# Shaping a nanobody against a bacterial GNAT acetyltransferase

This site on a bacterial acetyltransferase of the GNAT family posed a mixed chemical problem. Aromatic and aliphatic side chains lay beside exposed strand backbone and charged loops, so a binder had to cover greasy surface while leaving polar groups with partners or access to water.

Target sequence: MLVNLAESDEQILECFPTIFQLRPHLNKDNFVEQVRRQQKDGYQLAFIKVDNQVVAVAGFFVSESLAHGKFLYVYDLVVDENVRSKGYGKHIFDWLLDYAKSKNCNVFRLDSGVQRFDAHRFYFTQRMKIASYHFSLSL

Starting nanobody: QLQLVESGGGLVQAGGSMRLSCAASGSISGLLMGWHRQAPGKQRELVAAISDKGSFVDDSVKGRFTISRDNTKNTVYLQMNSLKVEDTAVYYCARIEASFMYIWSYWGQGTQVTVSS

Co-folded model of the target and the binder:
């Protein structure tokens, strides 16, 4: 079970079927261009591929802020239920933690929608804390 | 619980066309719906998916298969053109529910598609 960074256009595109299920508004035709645009600001896709299928995807970036110093932030995290077996979610999560440590990050961060109860249970088992409330205003 | 019933399968000659229908027992508005298939001896694979805002079709059937939906009839369709013997499979309609960390699929009973040479 190997986690890889998506480096080629083909690897990025192979993540699309799994990402689309989490982000069903995305368009396949411009997905690679969008990821490449985000990569210029530090975004990366990590994935697990089993039997020629991407079964887990993490979209994340490493950055710096006044509040946190150097940090890793996870924007996207999804595991495909149809091929879900032993611990792909935990495996890619642990890989992200190790990656953050390898980059000397002080903090590992994510936001999760209030309705994502199964994800919240998982994060608590990883000893994560509720750190703040996320506020948004549509413009 | 949303129930899904597939129809429209059967025997078809290679090069032919077929349209599958998936009738849902309730509203599909706002839901991600899809078609999977399982060929003999293979794992079930996603063929196409559709939301209110977008759609996906697997590269193996791109240009030949089209997914569509009619929310007023609570029905999802799979139009299959230029069929090949390797398209032979049981086709399943699914409601796909994705949450952070998990994708769940809720299946219909499936409909057999057999493509003869």

All structures and shifts in binding were computed, and none was checked by experiment. Residues are numbered sequentially along each chain, without an antibody numbering scheme. Each step made one or more swaps in the current lead, the best nanobody up to that point, and was judged against it.

1. F56R, in CDR2, was predicted to bind far worse. The phenylalanine had rested against target F16, P17 and F20 on a helix, and K28 in the following loop. The variant could not be placed reliably, but a charged group probably suited this largely nonpolar patch poorly.

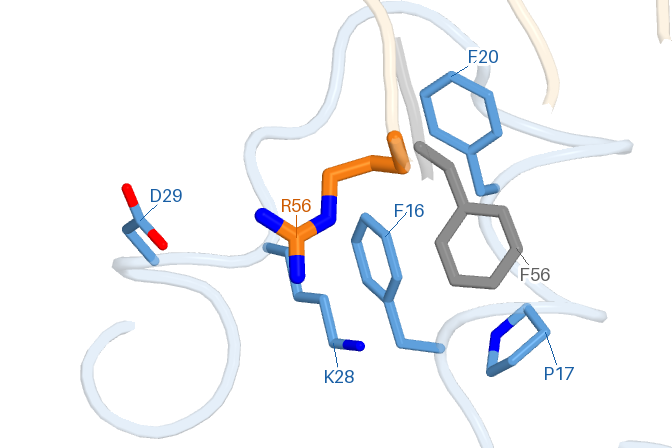
F56R overlaid on the lead's pose, with the old side chain gray, the new one orange, and target F16, P17, F20 and K28 blue. Dashes in these pictures mark polar contacts in a single prediction; the text goes by what most predictions agree on, which may be fewer bonds.

2. L32F, in CDR1, brought a large predicted loss. Leucine had lain against target Q21, and no dependable binding geometry emerged with phenylalanine. The rigid ring may have been too bulky for the space.

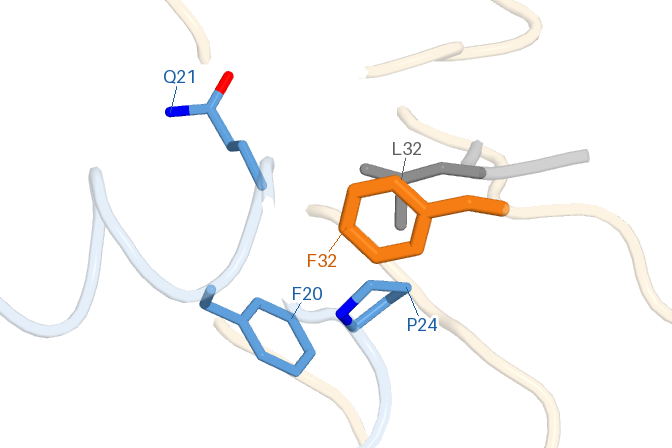
L32F beside target F20, Q21 and P24.

3. With M101F, in CDR3, predicted binding was about the same, and the starting design remained the lead. Methionine had touched target L77, G89, A119 and F122. Phenylalanine covered similar ground, exchanging A119 for V79, and its backbone hydrogen bond moved from target L77 to V79. Contacts elsewhere came and went, suggesting an even trade.

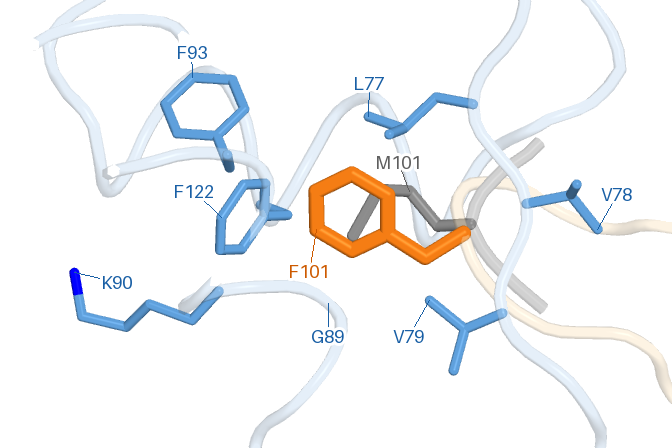
M101F among target L77, V79, G89 and F122.

4. S55P and F56A together made the modelled interaction much weaker. In CDR2, S55 had only grazed target F20, whereas F56 had covered the helical patch. Losing the ring or constraining the backbone with proline could each have hurt, and the variant's uncertain placement left the cause open.

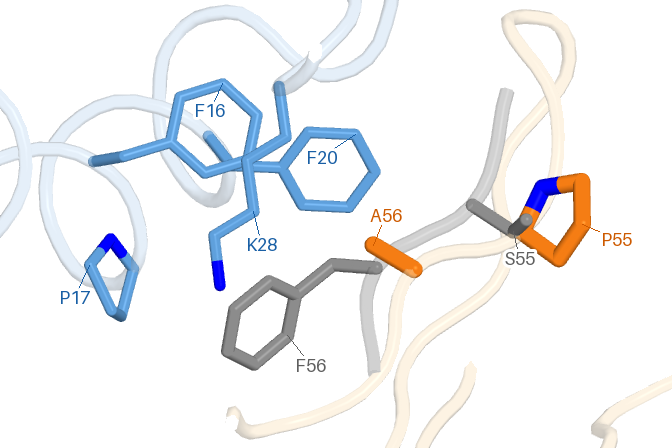
S55P and F56A overlaid on the lead's pose, near target F16, P17, F20 and K28.

5. Y102D, in CDR3, gave a predicted loss. Tyrosine had leaned on target D118, so the swap plausibly removed useful surface and brought two negative charges together. No trustworthy model of the complex was available to confirm this.

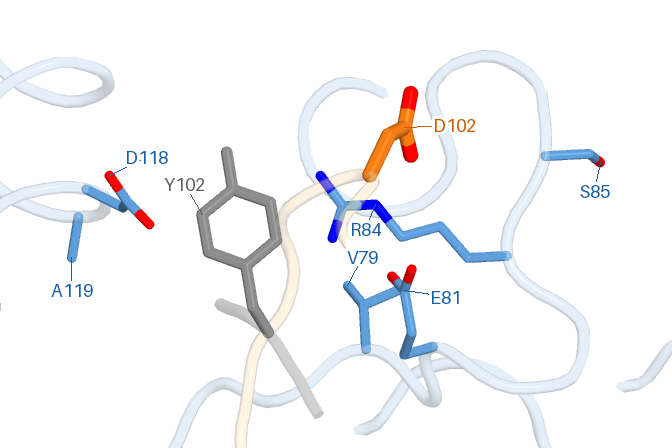
Y102D overlaid on the lead's pose, near target E81, R84 and D118.

6. The CDR3 pair M101V and Y102L was predicted to bind worse. The original residues had reached the pocket around target L77 and F122 and the nearby D118. Smaller replacements may have left gaps, though their contacts were unresolved and neither swap could be blamed alone.

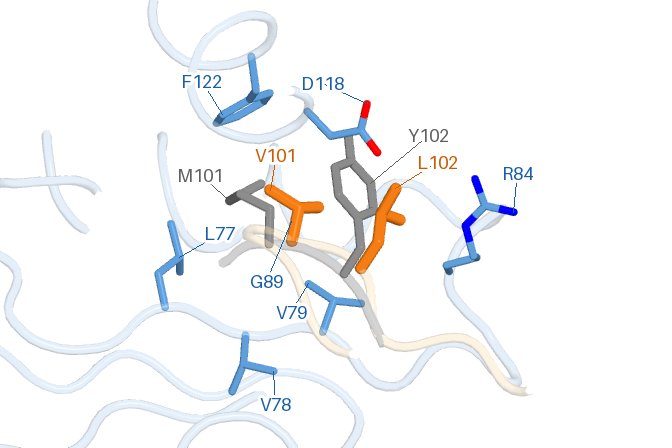
M101V and Y102L with target L77, G89, D118 and F122.

7. The modelled interaction weakened with Y102G and I103T. Beside the tyrosine, binder I103 had contacted target Q21 and V78 and paired its backbone with target V79. The variant found no settled position; lost nonpolar surface and a floppier CDR3 were both plausible causes.

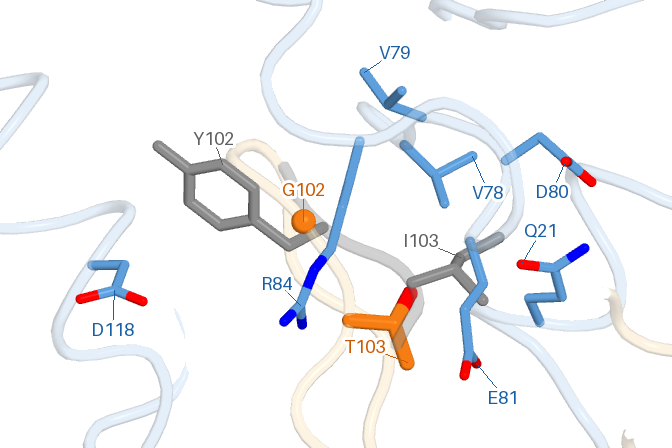
Y102G and I103T with target Q21, V78, V79 and D118.

8. Combining M101F with W104R left predicted binding essentially level, and neither swap was kept. Binder F101 again met target L77, G89 and F122. Tryptophan had lain against target E81 and R84, while arginine found no lasting partner. Since M101F alone was neutral, those tryptophan contacts seemed to contribute little here.

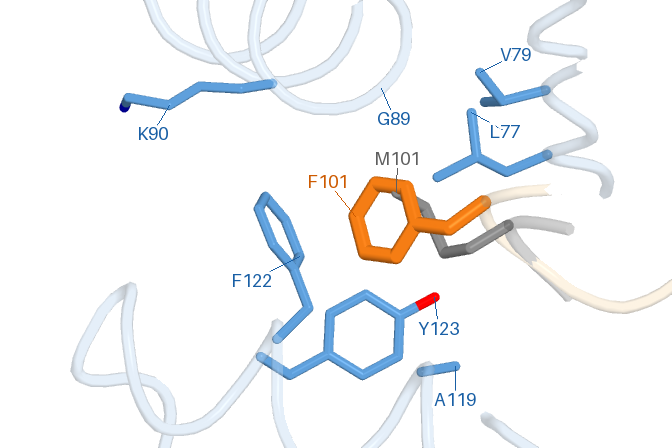
M101F, from the paired swap, among target L77, G89 and F122.

9. S55Q with Y102F gave a predicted gain and became the current lead. Binder Q55 only brushed target F16 and F20, but F102 extended the tyrosine's contact with target D118 to R84, A119 and F122. Shedding the hydroxyl may have let the ring settle onto less polar surface. However, neither swap was tested alone, and other contacts shifted, including loss of the backbone bond between binder I103 and target V79.

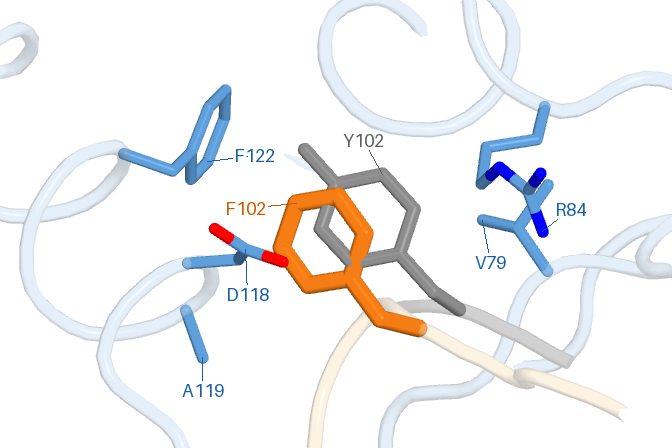
Y102F beside target R84, D118, A119 and F122.

10. M101F, applied to this lead, was predicted to bind worse. The ring still occupied the pocket, its backbone bonding to target V79 instead of L77, but neighboring binder F100 lost contact with target L22, Y75 and D76. Three consecutive phenylalanines may have fitted awkwardly, which would explain why a previously neutral swap now carried a cost.

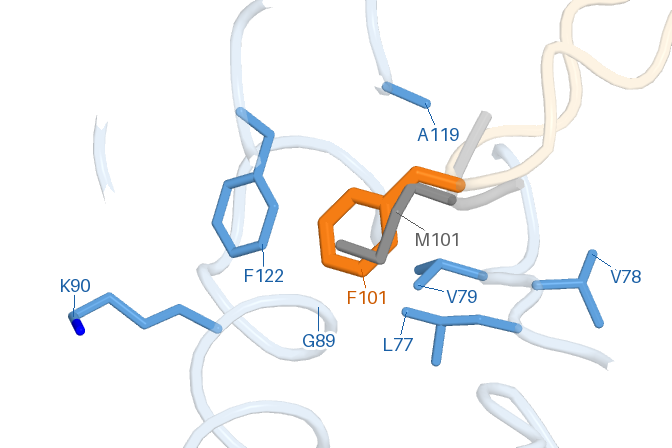
M101F with target L77, V79, A119 and F122.

11. F100M, in CDR3, strengthened the modelled interaction and was carried forward. Methionine retained the contacts along target V74, Y75, D76 and L77 while giving up packing against target L22 and Y123. Binder M101 gained a backbone hydrogen bond with target V79, although binder F102 and W104 lost contacts. A flexible side chain perhaps let the loop align better with the strand.

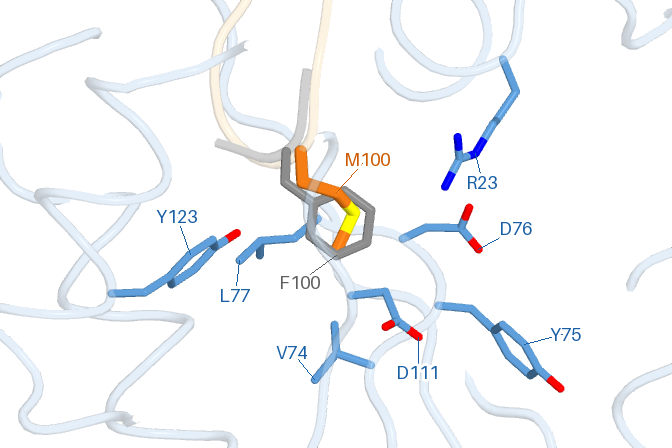
F100M along target V74, Y75, D76 and L77.

12. A large predicted loss followed I103H. This CDR3 isoleucine had fitted against target Q21, V78 and E81, with a backbone hydrogen bond to target R84. Histidine's placement was uncertain, but a flat, polar ring was probably a poor substitute for a branched hydrocarbon.

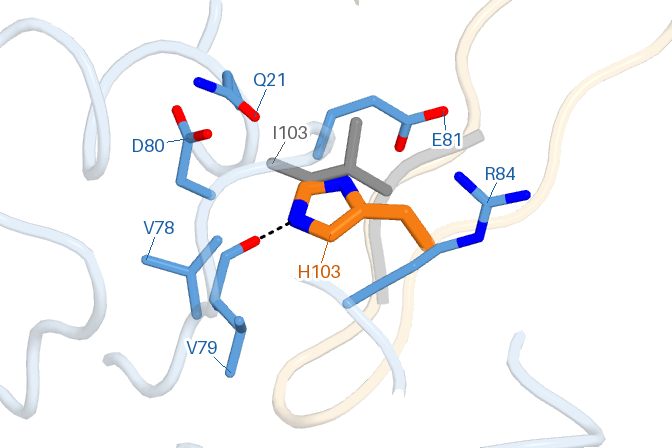
I103H near target Q21, V78, E81 and R84.

13. A49L, in CDR2, was predicted to bind far better and joined the current lead. Alanine had reached only target F20, whereas leucine spanned F20 and Q21, probably filling spare room against the helix. Binder S51 also gained contact with target F20, and binder K53 a backbone hydrogen bond to target N27, while framework L46 lost touch with target Q21.

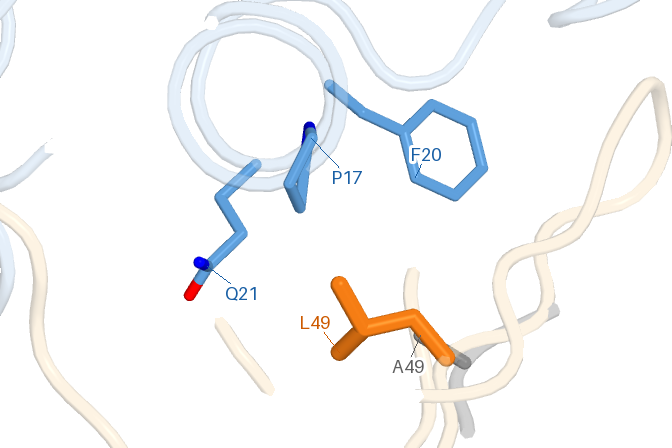
A49L against target P17, F20 and Q21.

14. A98F together with M100I made the modelled interaction far weaker. In CDR3, A98 had nestled against target L22, and M100 had followed the target strand from V74 to L77. A bulky ring or branching next to the backbone could have disturbed that fit, but no reliable structure distinguished these explanations.

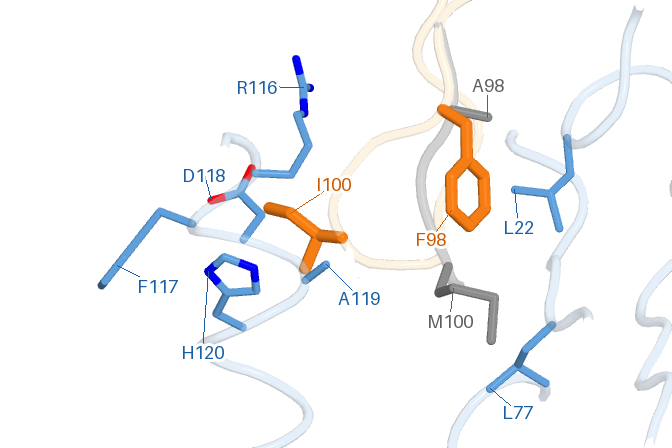
A98F and M100I overlaid on the lead's pose, near target L22, L77 and R116.

15. S105I, in CDR3, produced a predicted loss. Serine had made both side-chain and backbone hydrogen bonds to target E81; isoleucine merely rested against it. The bonds from binder R44 to target N82 and binder M101 to target V79 also disappeared. Added nonpolar contact apparently could not repay the lost polar interactions.

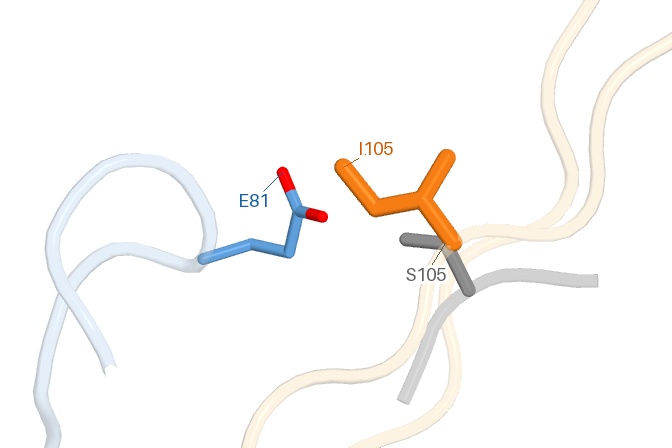
S105I beside target E81.

16. The F56I variant was predicted to bind much worse. Isoleucine touched target F16, P17 and F20 just as phenylalanine had, and only the backbone hydrogen bond from binder R44 to target N82 was lost elsewhere. These contacts hardly explained so large a drop, though a broad ring may have matched the aromatic patch more closely.

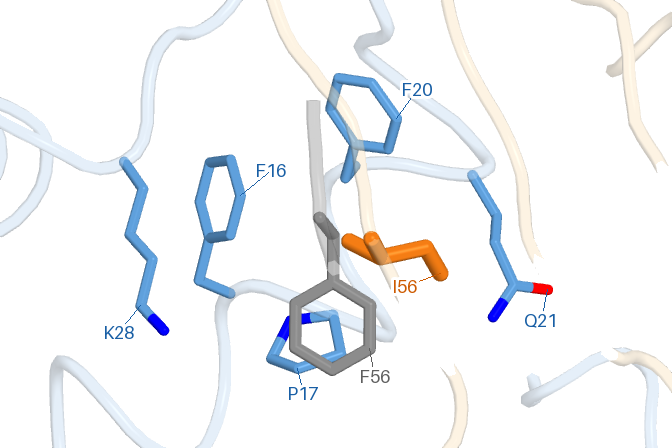
F56I against target F16, P17 and F20.

17. L32Q and Q55M weakened the modelled interaction and were not kept. Binder L32 had touched target F20, Q21 and P24; glutamine gained a hydrogen bond to the Q21 backbone but let go of F20. Binder position 55 stayed peripheral, while binder S51 and K53 lost their links to target F20 and N27, respectively. Poorer coverage of F20 may have outweighed the new bond, although the swaps were not separated.

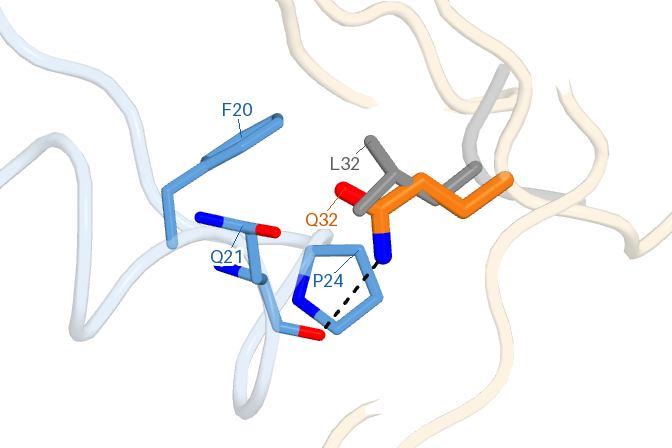
L32Q beside target F20, Q21 and P24.

The best design overall was the lead from step 13, carrying A49L, S55Q, F100M and Y102F. It was predicted to bind far better than the start, with a confidently modelled interface.

Final nanobody: QLQLVESGGGLVQAGGSMRLSCAASGSISGLLMGWHRQAPGKQRELVALISDKGQFVDDSVKGRFTISRDNTKNTVYLQMNSLKVEDTAVYYCARIEASMMFIWSYWGQGTQVTVSS

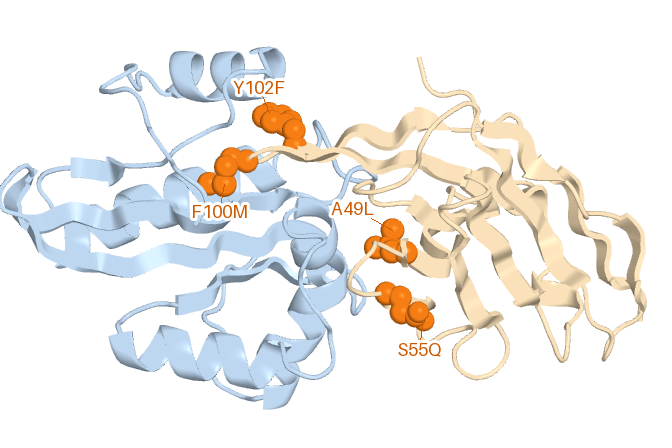
The final complex, with the target pale blue, the binder pale orange, and the side chains changed by A49L, S55Q, F100M and Y102F as orange spheres.

The predictions favored a binder that fitted closely onto two regions. At the target helix around F20, they favored an aromatic ring at binder position 56 and leucines at 49 and 32. Along the target strand from V74 to V79 and its adjoining pocket, they favored flexible methionines at binder positions 100 and 101, backbone hydrogen bonding, and isoleucine at 103. Phenylalanine suited binder position 102, though its gain came together with S55Q, and a small hydrogen-bonding serine at 105 suited target E81.

The changes to avoid, by the same predictions, were removing the binder's ring at 56, adding one at 32, placing an acid near target D118, and putting a polar side chain at binder position 103 or a greasy one at 105. Extra hydrophobic bulk appeared useful only where the target had room for it and no hydrogen bond was sacrificed.